Mutations in a nanobody designed against a Nocardioides ANTAR domain-containing protein

The starting design was a nanobody (VHH) modelled against a partly helical, partly looped surface of an ANTAR domain-containing protein from an unclassified Nocardioides. All structures and binding effects described here were predicted by computation, and none was measured.

Target sequence: MTTQQRSTTVAPGGSAAVLADLAHAQQRIAQLTEALDTRGVIGRAQGIIMERYEVDEGQALEVLKRVSSQSDIPLRDIAAHLVETRRLPK

Starting nanobody: QVQLVEYGGGSVQAGGYLRLSCVASGSISSIEMIGWYRQAPGKERELVASIIIGGVLKYADSVKGRFTISRDNAKNTVYLQMNSLKPEDTAVYYCAAKTSSNPGTYYWGQGTQVTVSS

This is the structural model for those sequences.
């Protein structure tokens, strides 16, 4: 009695593997771009707070974090709102 | 429209203590920063201590560990407890506030004299 096992799965070695790698790379670029944009808007909001309240970078971030926690609004949204409108929620 | 009135200034010997009070009235719900500045003769007005939106506290390096700012919301009053006073603390102390409606502008009290003799 002889059994032959054959996998029908073809290892992606050509264009399928390259396309999958490209899709993953594109997704990572999008994720990194979003993270950079978020850090940028937070940094701009810190700058407004530093100037407005005469505090350093760390204290400015603490203001954003406390306002975010107190309002139950995500930090990036607090920062974006401040940059756009020059206002913080109470 | 915020009005600020300071109380508690006076003369003390070095090593002594004073507590200043600032009573706020008017549109106080719009206050985003309230605290104390001081101006000695021939010098520029400088920040001493403030309470900033979110409850963040800021102190000048020269007063850290000696001065404490606090707030009693029921009385709309901000306090500055000044311990271990030095002749260099001699100045007119001003209560100051910034509001959400005009964030680039300070509202000022009339000031209270603090004199520390050696």

Residues are numbered sequentially along each chain, not by an antibody scheme. The binder's E32, M33, I52 and I53 gathered around target Y53. Its CDR2 loop ran alongside the target helix bearing Q59, E62, V63, R66 and Q70, making backbone hydrogen bonds and packing through V56. Binder Y37 and Y106 hydrogen-bonded to target E54, while K98 and P103 of CDR3 met target R52, and the CDR1 backbone reached target K90. Each round was built on, and compared with, the best design so far, called the baseline.

Round 1. With S to M at position 29, in CDR1, the binder was predicted to match the baseline. The backbone of S29 had hydrogen-bonded to target K90, whereas methionine made no lasting contact. That bond therefore seemed to contribute little. The mutation was not kept.

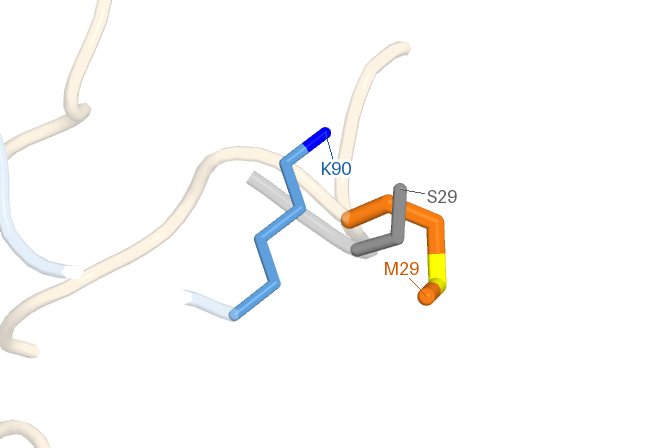
S to M at position 29 near target K90, with the old side chain gray, the new one orange and target residues blue. These views use one predicted model apiece and draw its polar contacts as dashes; the description keeps to bonds found in a majority of the models.

Round 2. After L to N at position 57, in CDR2, modelled engagement with the target faded. The backbone hydrogen bond to target Q59 dwindled to a marginal contact, and binder K58 stopped packing against target V55. Since the lost bond belonged to the main chain, leucine may have helped indirectly, by holding this stretch in position. L57 was retained.

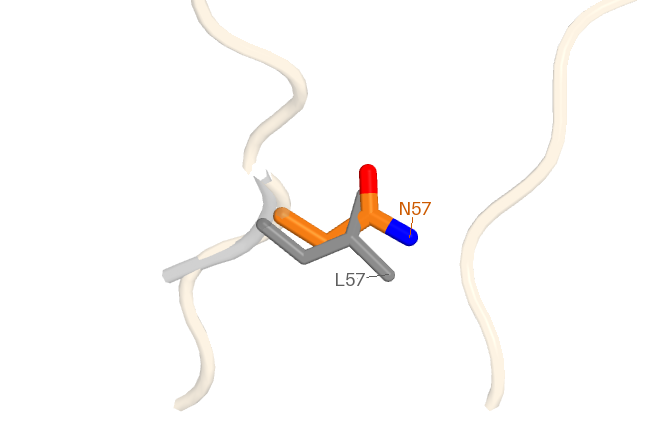
L to N at position 57, with no target residue near enough to be drawn.

Round 3. With E to N at position 32, L to D at position 57 and K to R at position 98, predicted binding came out far weaker than for the baseline. The original residues had hydrogen-bonded to target Y53, Q59 and the R52 backbone, respectively, but the variant could not be placed reliably. Position 57 had already appeared sensitive, though no single mutation could be blamed. All were discarded.

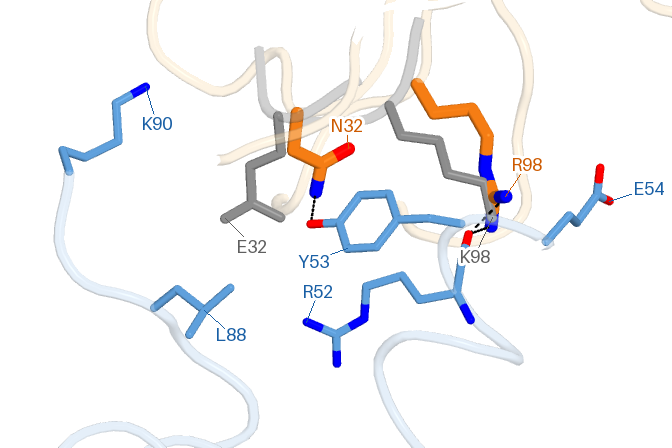
E to N at position 32 and K to R at position 98, with target R52, Y53, E54, L88 and K90.

Round 4. Carrying I to V at position 52, in CDR2, the binder performed about as well as the baseline in the prediction. Valine, shorter by one carbon, still packed against target Y53, so a smaller branched hydrophobic side chain apparently sufficed. The baseline stood.

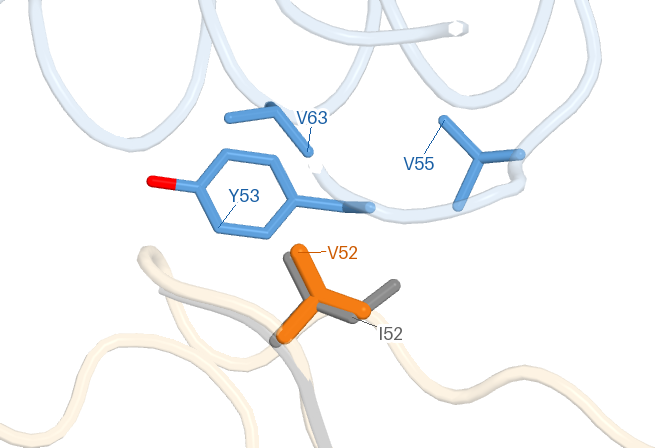
I to V at position 52, with target Y53, V55 and V63.

Round 5. For I to V at position 53, expected engagement remained steady. Both side chains lay against target Y53 and L88, suggesting that this nonpolar patch did not require isoleucine's extra carbon. The mutation was not adopted.

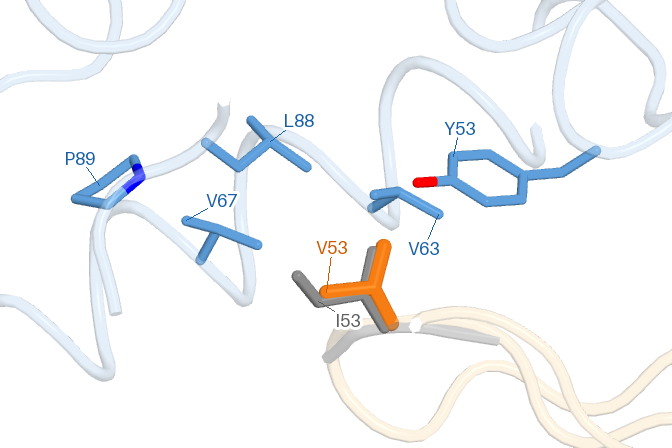
I to V at position 53, with target Y53, V63, V67, L88 and P89.

Round 6. With S to W at position 29, computed binding was about equal to that of the baseline. The backbone hydrogen bond to target K90 survived, and the large ring found no new partner. As in round 1, the side chain here seemed to matter little, and serine stayed.

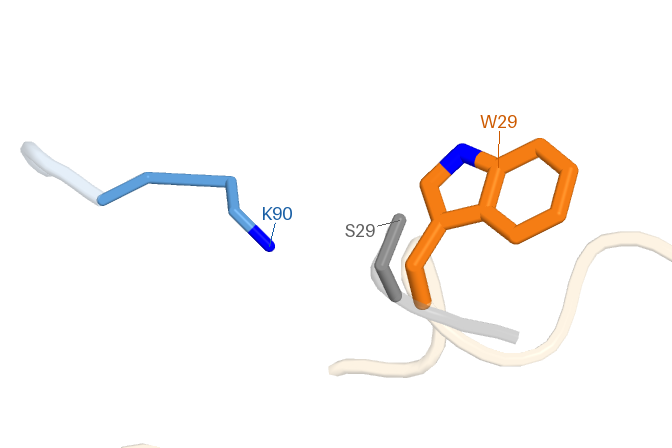
S to W at position 29, beside target K90.

Round 7. With G to D at position 104, in CDR3, the binder was predicted to outperform the baseline by a wide margin. Glycine had made no stable contact, whereas aspartate formed salt bridges with target R52 and R86. The backbones of binder S100 and S101 gained hydrogen bonds to target R87, and binder I53 reached target V67, while the bond from S29 to target K90 was lost. A carboxylate complements this arginine-rich patch and probably anchored the whole loop. The variant became the baseline.

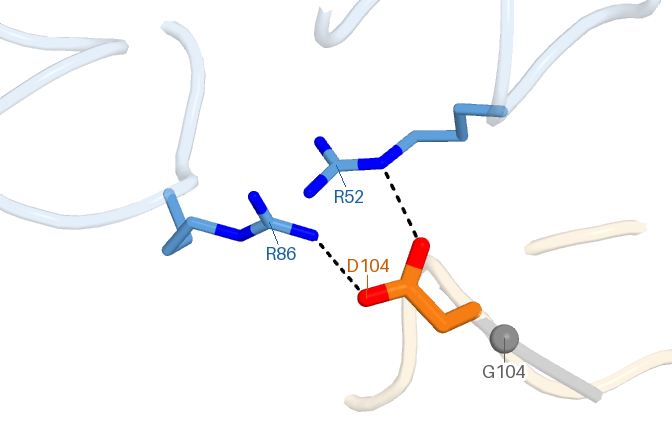
G to D at position 104, with target R52 and R86.

Round 8. On introducing E to N at position 32 alone, modelled engagement intensified. Glutamate had hydrogen-bonded to target Y53, which asparagine only grazed, so the contacts did not explain the gain. A neutral side chain may be easier to shield from water beside an aromatic ring than a charged one. The mutation was carried forward with D104.

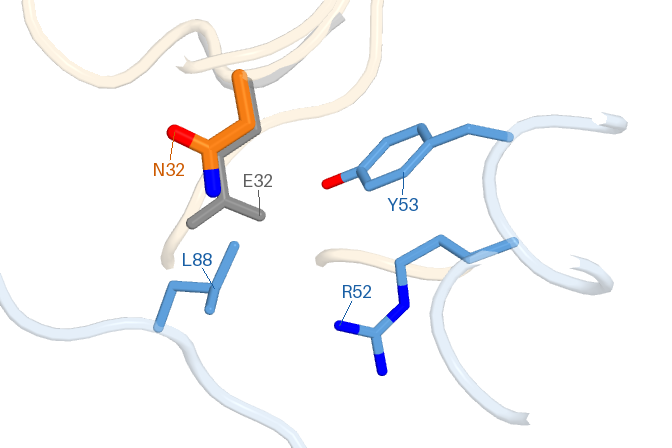
E to N at position 32, with target R52, Y53 and L88.

Round 9. With S to A at position 101, in CDR3, predicted binding came out level with the baseline. The hydrogen bond to target R87 came from the backbone and persisted with alanine, implying that the serine hydroxyl was dispensable. The baseline was unchanged.

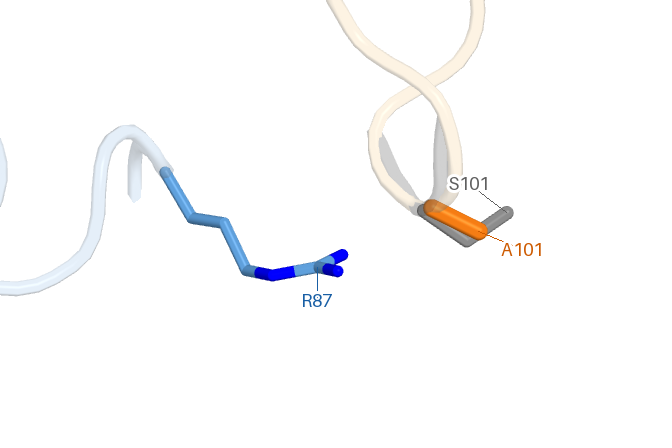
S to A at position 101, beside target R87.

Round 10. When I to V at position 53 was tried on the current baseline, the binder again matched it in the prediction. Valine kept the packing against target V67 but lost target L88, and binder S100 gave up its backbone bond to target R87. Neither loss carried an evident cost, but with nothing gained, isoleucine stayed.

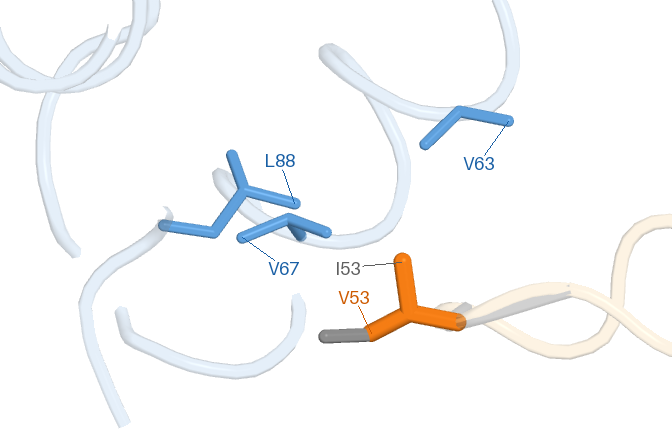
I to V at position 53, with target V63, V67 and L88.

Round 11. With I to L at position 52, G to L at position 54 and V to S at position 56, expected engagement fell sharply, and no dependable binding mode emerged. In the baseline, I52 had packed against target Y53, the G54 backbone had bonded to target R66 and Q70, and V56 had rested on target E62, V63 and R66. Crowding at the glycine or loss of valine's nonpolar surface could each have contributed. None was kept.

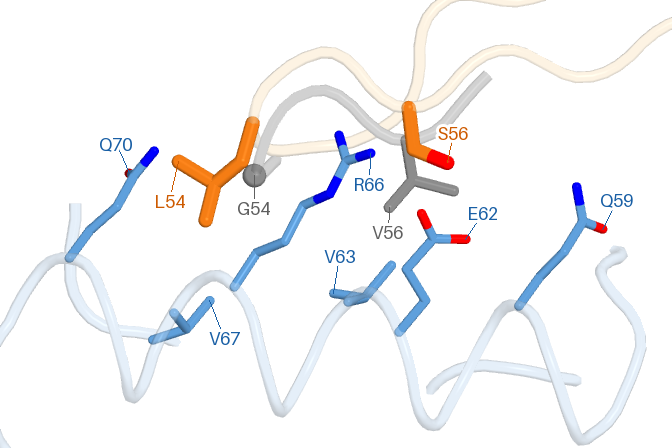
G to L at position 54 and V to S at position 56, with target Q59, E62, V63, R66, V67 and Q70.

Round 12. With I to Y at position 52, G to S at position 54 and N to S at position 102, computed binding was far weaker, again without a trustworthy placement. Binder N102 had only brushed target R87, so suspicion fell more on CDR2, where tyrosine added bulk near target Y53 and serine replaced a glycine lying against the helix. The effects could not be separated, and the set was dropped.

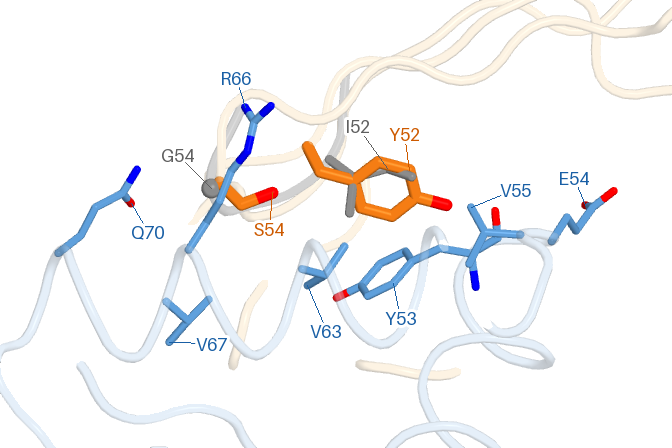
I to Y at position 52 and G to S at position 54, with the variant laid onto the earlier design's pose near target Y53, V63, R66 and Q70.

Round 13. Bearing N to S at position 32, G to L at position 55 and L to T at position 57, the binder was predicted to underperform the baseline severely. Its position on the target became uncertain. N32 had made little contact with target Y53, but the backbones of G55 and L57 had bonded to target R66 and Q59. Disturbance of CDR2 was thus a plausible but unproven cause. The baseline was retained.

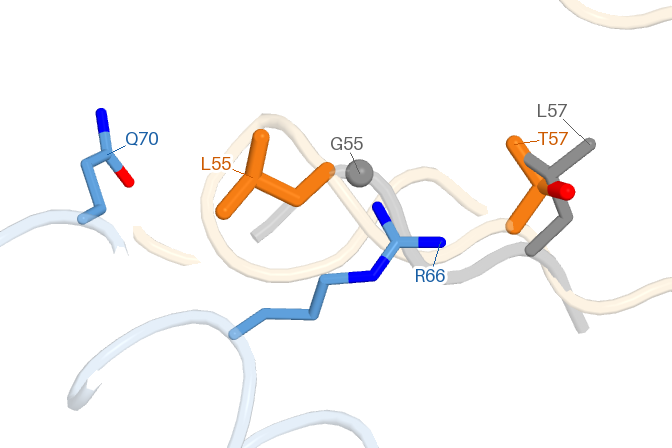
G to L at position 55 and L to T at position 57, with target R66 and Q70.

Round 14. For P to Y at position 103, in CDR3, modelled engagement dropped steeply. Tyrosine packed against target R52 as proline had, and binder N32, I52 and I53 gained packing on target Y53 or V63. However, framework L47 left target E54, and the backbone bonds from binder L57 to target Q59 and from S100 to target R87 disappeared. Such scattered changes suggested that replacing the compact, rigid proline had shifted the whole binder. P103 stayed.

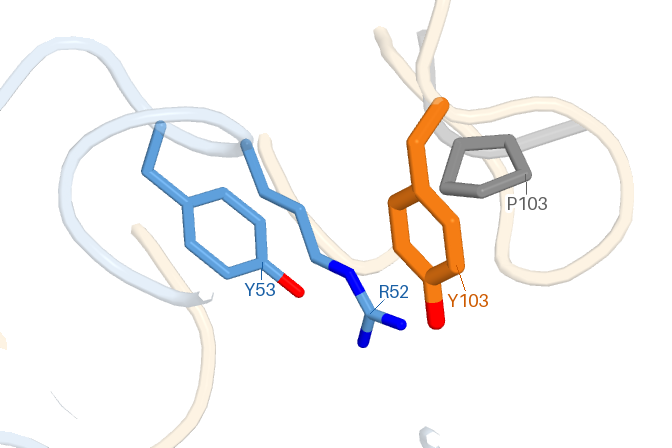
P to Y at position 103, with the old binder laid onto the new pose beside target R52 and Y53.

Round 15. With I to V at position 52, K to N at position 58 and S to N at position 100, predicted binding came out stronger than for the baseline. V52 packed against target V63 as well as Y53. N58 preserved lysine's contacts with the target's E54 backbone and V55, and added a hydrogen bond to target Q59. N100 bonded to the backbone of target L88, replacing the link from serine's backbone to target R87. Binder N32 and K98 also settled against target Y53. Short amides may suit these polar partners, but no mutation could be credited individually, and V52 alone had been neutral in round 4. All three were carried forward.

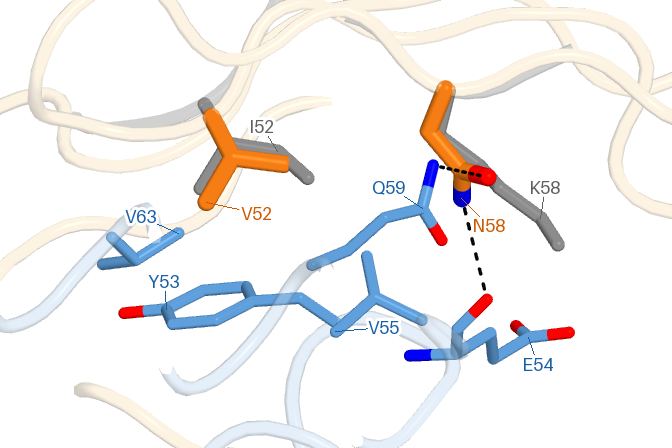
K to N at position 58 and I to V at position 52, with target Y53, E54, V55, Q59 and V63.

Round 16. With P to W at position 103, the binder fell short of the baseline in the prediction. Tryptophan extended the packing from target R52 to target I48 and R86, binder N100 met target R87, and CDR1 gained backbone bonds to target K90. Yet D104 lost its salt bridge with target R52, S101 its bond to target R87, and L47 its packing on target E54. The added surface apparently did not repay these losses, and proline was kept.

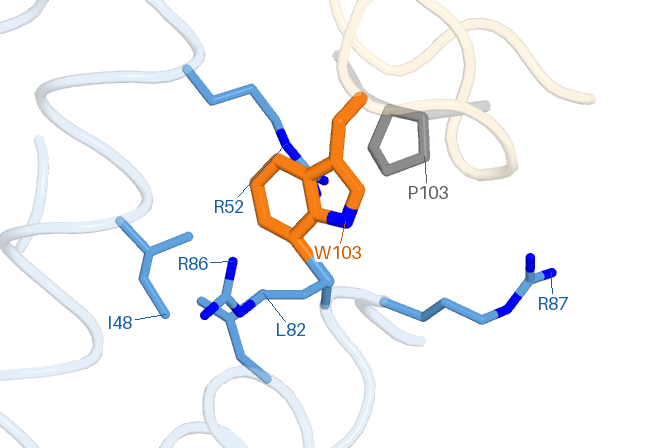
P to W at position 103, with target I48, R52, L82, R86 and R87.

Round 17. With S to D at position 30, S to T at position 101 and Y to F at position 106, expected engagement held steady. Position 30 lost its faint contact with target K90, and T101 kept the backbone bond to target R87. Phenylalanine, lacking a hydroxyl, could not hydrogen-bond to target E54. That bond therefore looked expendable, unless the other mutations offset its loss. The set was not adopted.

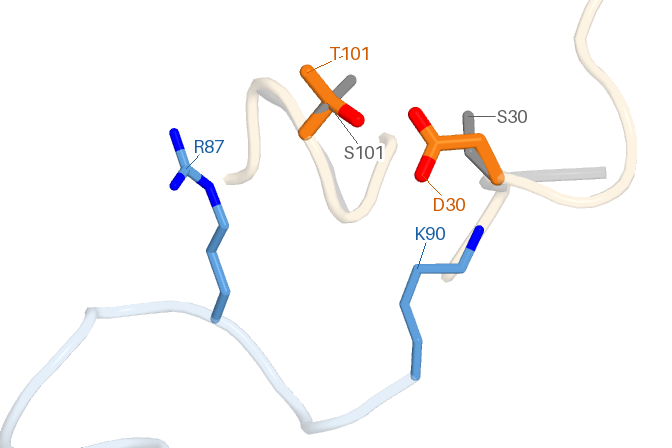
S to T at position 101 and S to D at position 30, with target R87 and K90.

Round 18. With N to E at position 32, N to K at position 58 and P to F at position 103, computed binding was much weaker than for the baseline. E32 regained its hydrogen bond to target Y53, K58 packed on target E54 but lacked the bond to target Q59, and F103 lay on target R52. Binder I53 moved from target V67 to Y53, V52 left target V63, and L47 again left target E54. The result agreed with rounds 8 and 14, though the loss could not be apportioned. The variant was discarded.

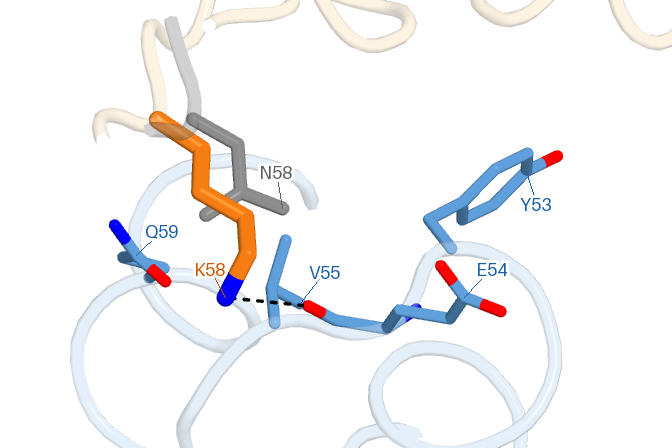
N to K at position 58, with target Y53, E54, V55 and Q59.

Round 19. With S to D at position 30 alone, the binder was predicted to match the baseline. Serine had scarcely reached target K90, and aspartate formed no persistent contact despite the complementary charge. This edge of CDR1 seemed too loosely engaged to support a salt bridge, and serine stayed.

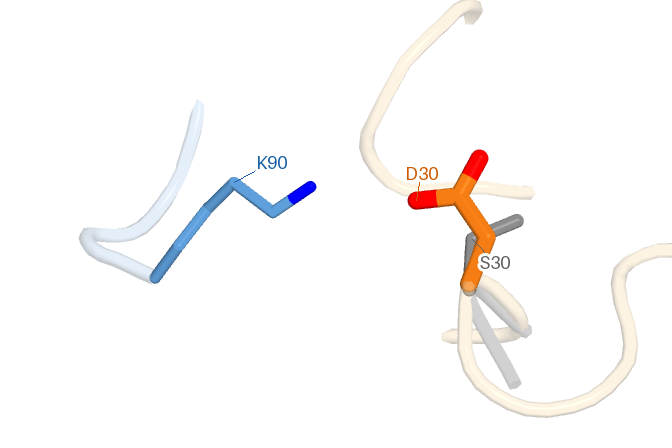
S to D at position 30, near target K90.

The best design was that of round 15, which carried N32, V52, N58, N100 and D104. It had a confidently modelled interface and was predicted to bind far better than the starting design.

Final nanobody: QVQLVEYGGGSVQAGGYLRLSCVASGSISSINMIGWYRQAPGKERELVASIVIGGVLNYADSVKGRFTISRDNAKNTVYLQMNSLKPEDTAVYYCAAKTNSNPDTYYWGQGTQVTVSS

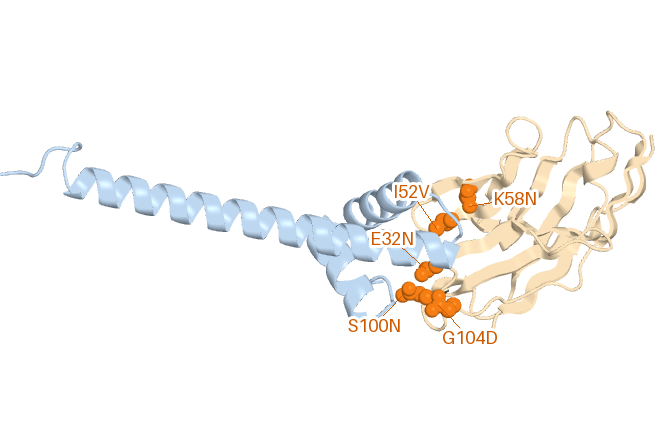
The whole final complex, with the target pale blue, the binder pale orange and the side chains that differ from the start as orange spheres.

Against this target, the predictions favored above all an acidic side chain at binder position 104, facing target R52, with proline beside it at position 103. Around target Y53, V63, V67 and L88, they favored moderately sized branched hydrophobic residues at binder positions 52 and 53, and neutral asparagine over glutamate at position 32. Asparagines at positions 58 and 100, bonding to target Q59 and the L88 backbone, were favored as part of a combination. Along the target helix, the preferred CDR2 kept G54 and G55 for backbone bonds, V56 for packing and L57, although only position 57 was tested alone. Binder M33 on target Y53, and Y37 and L47 on target E54, also belonged to the interface but were never varied.

The predictions argued against aromatic rings at position 103, polar replacements for L57, and combinations that put side chains on the CDR2 glycines. Positions 29, 30 and 101 tolerated the mutations tried without benefit. Added contacts did not by themselves improve predicted binding, which appeared to depend more on keeping both CDR2 and the charged tip of CDR3 in place.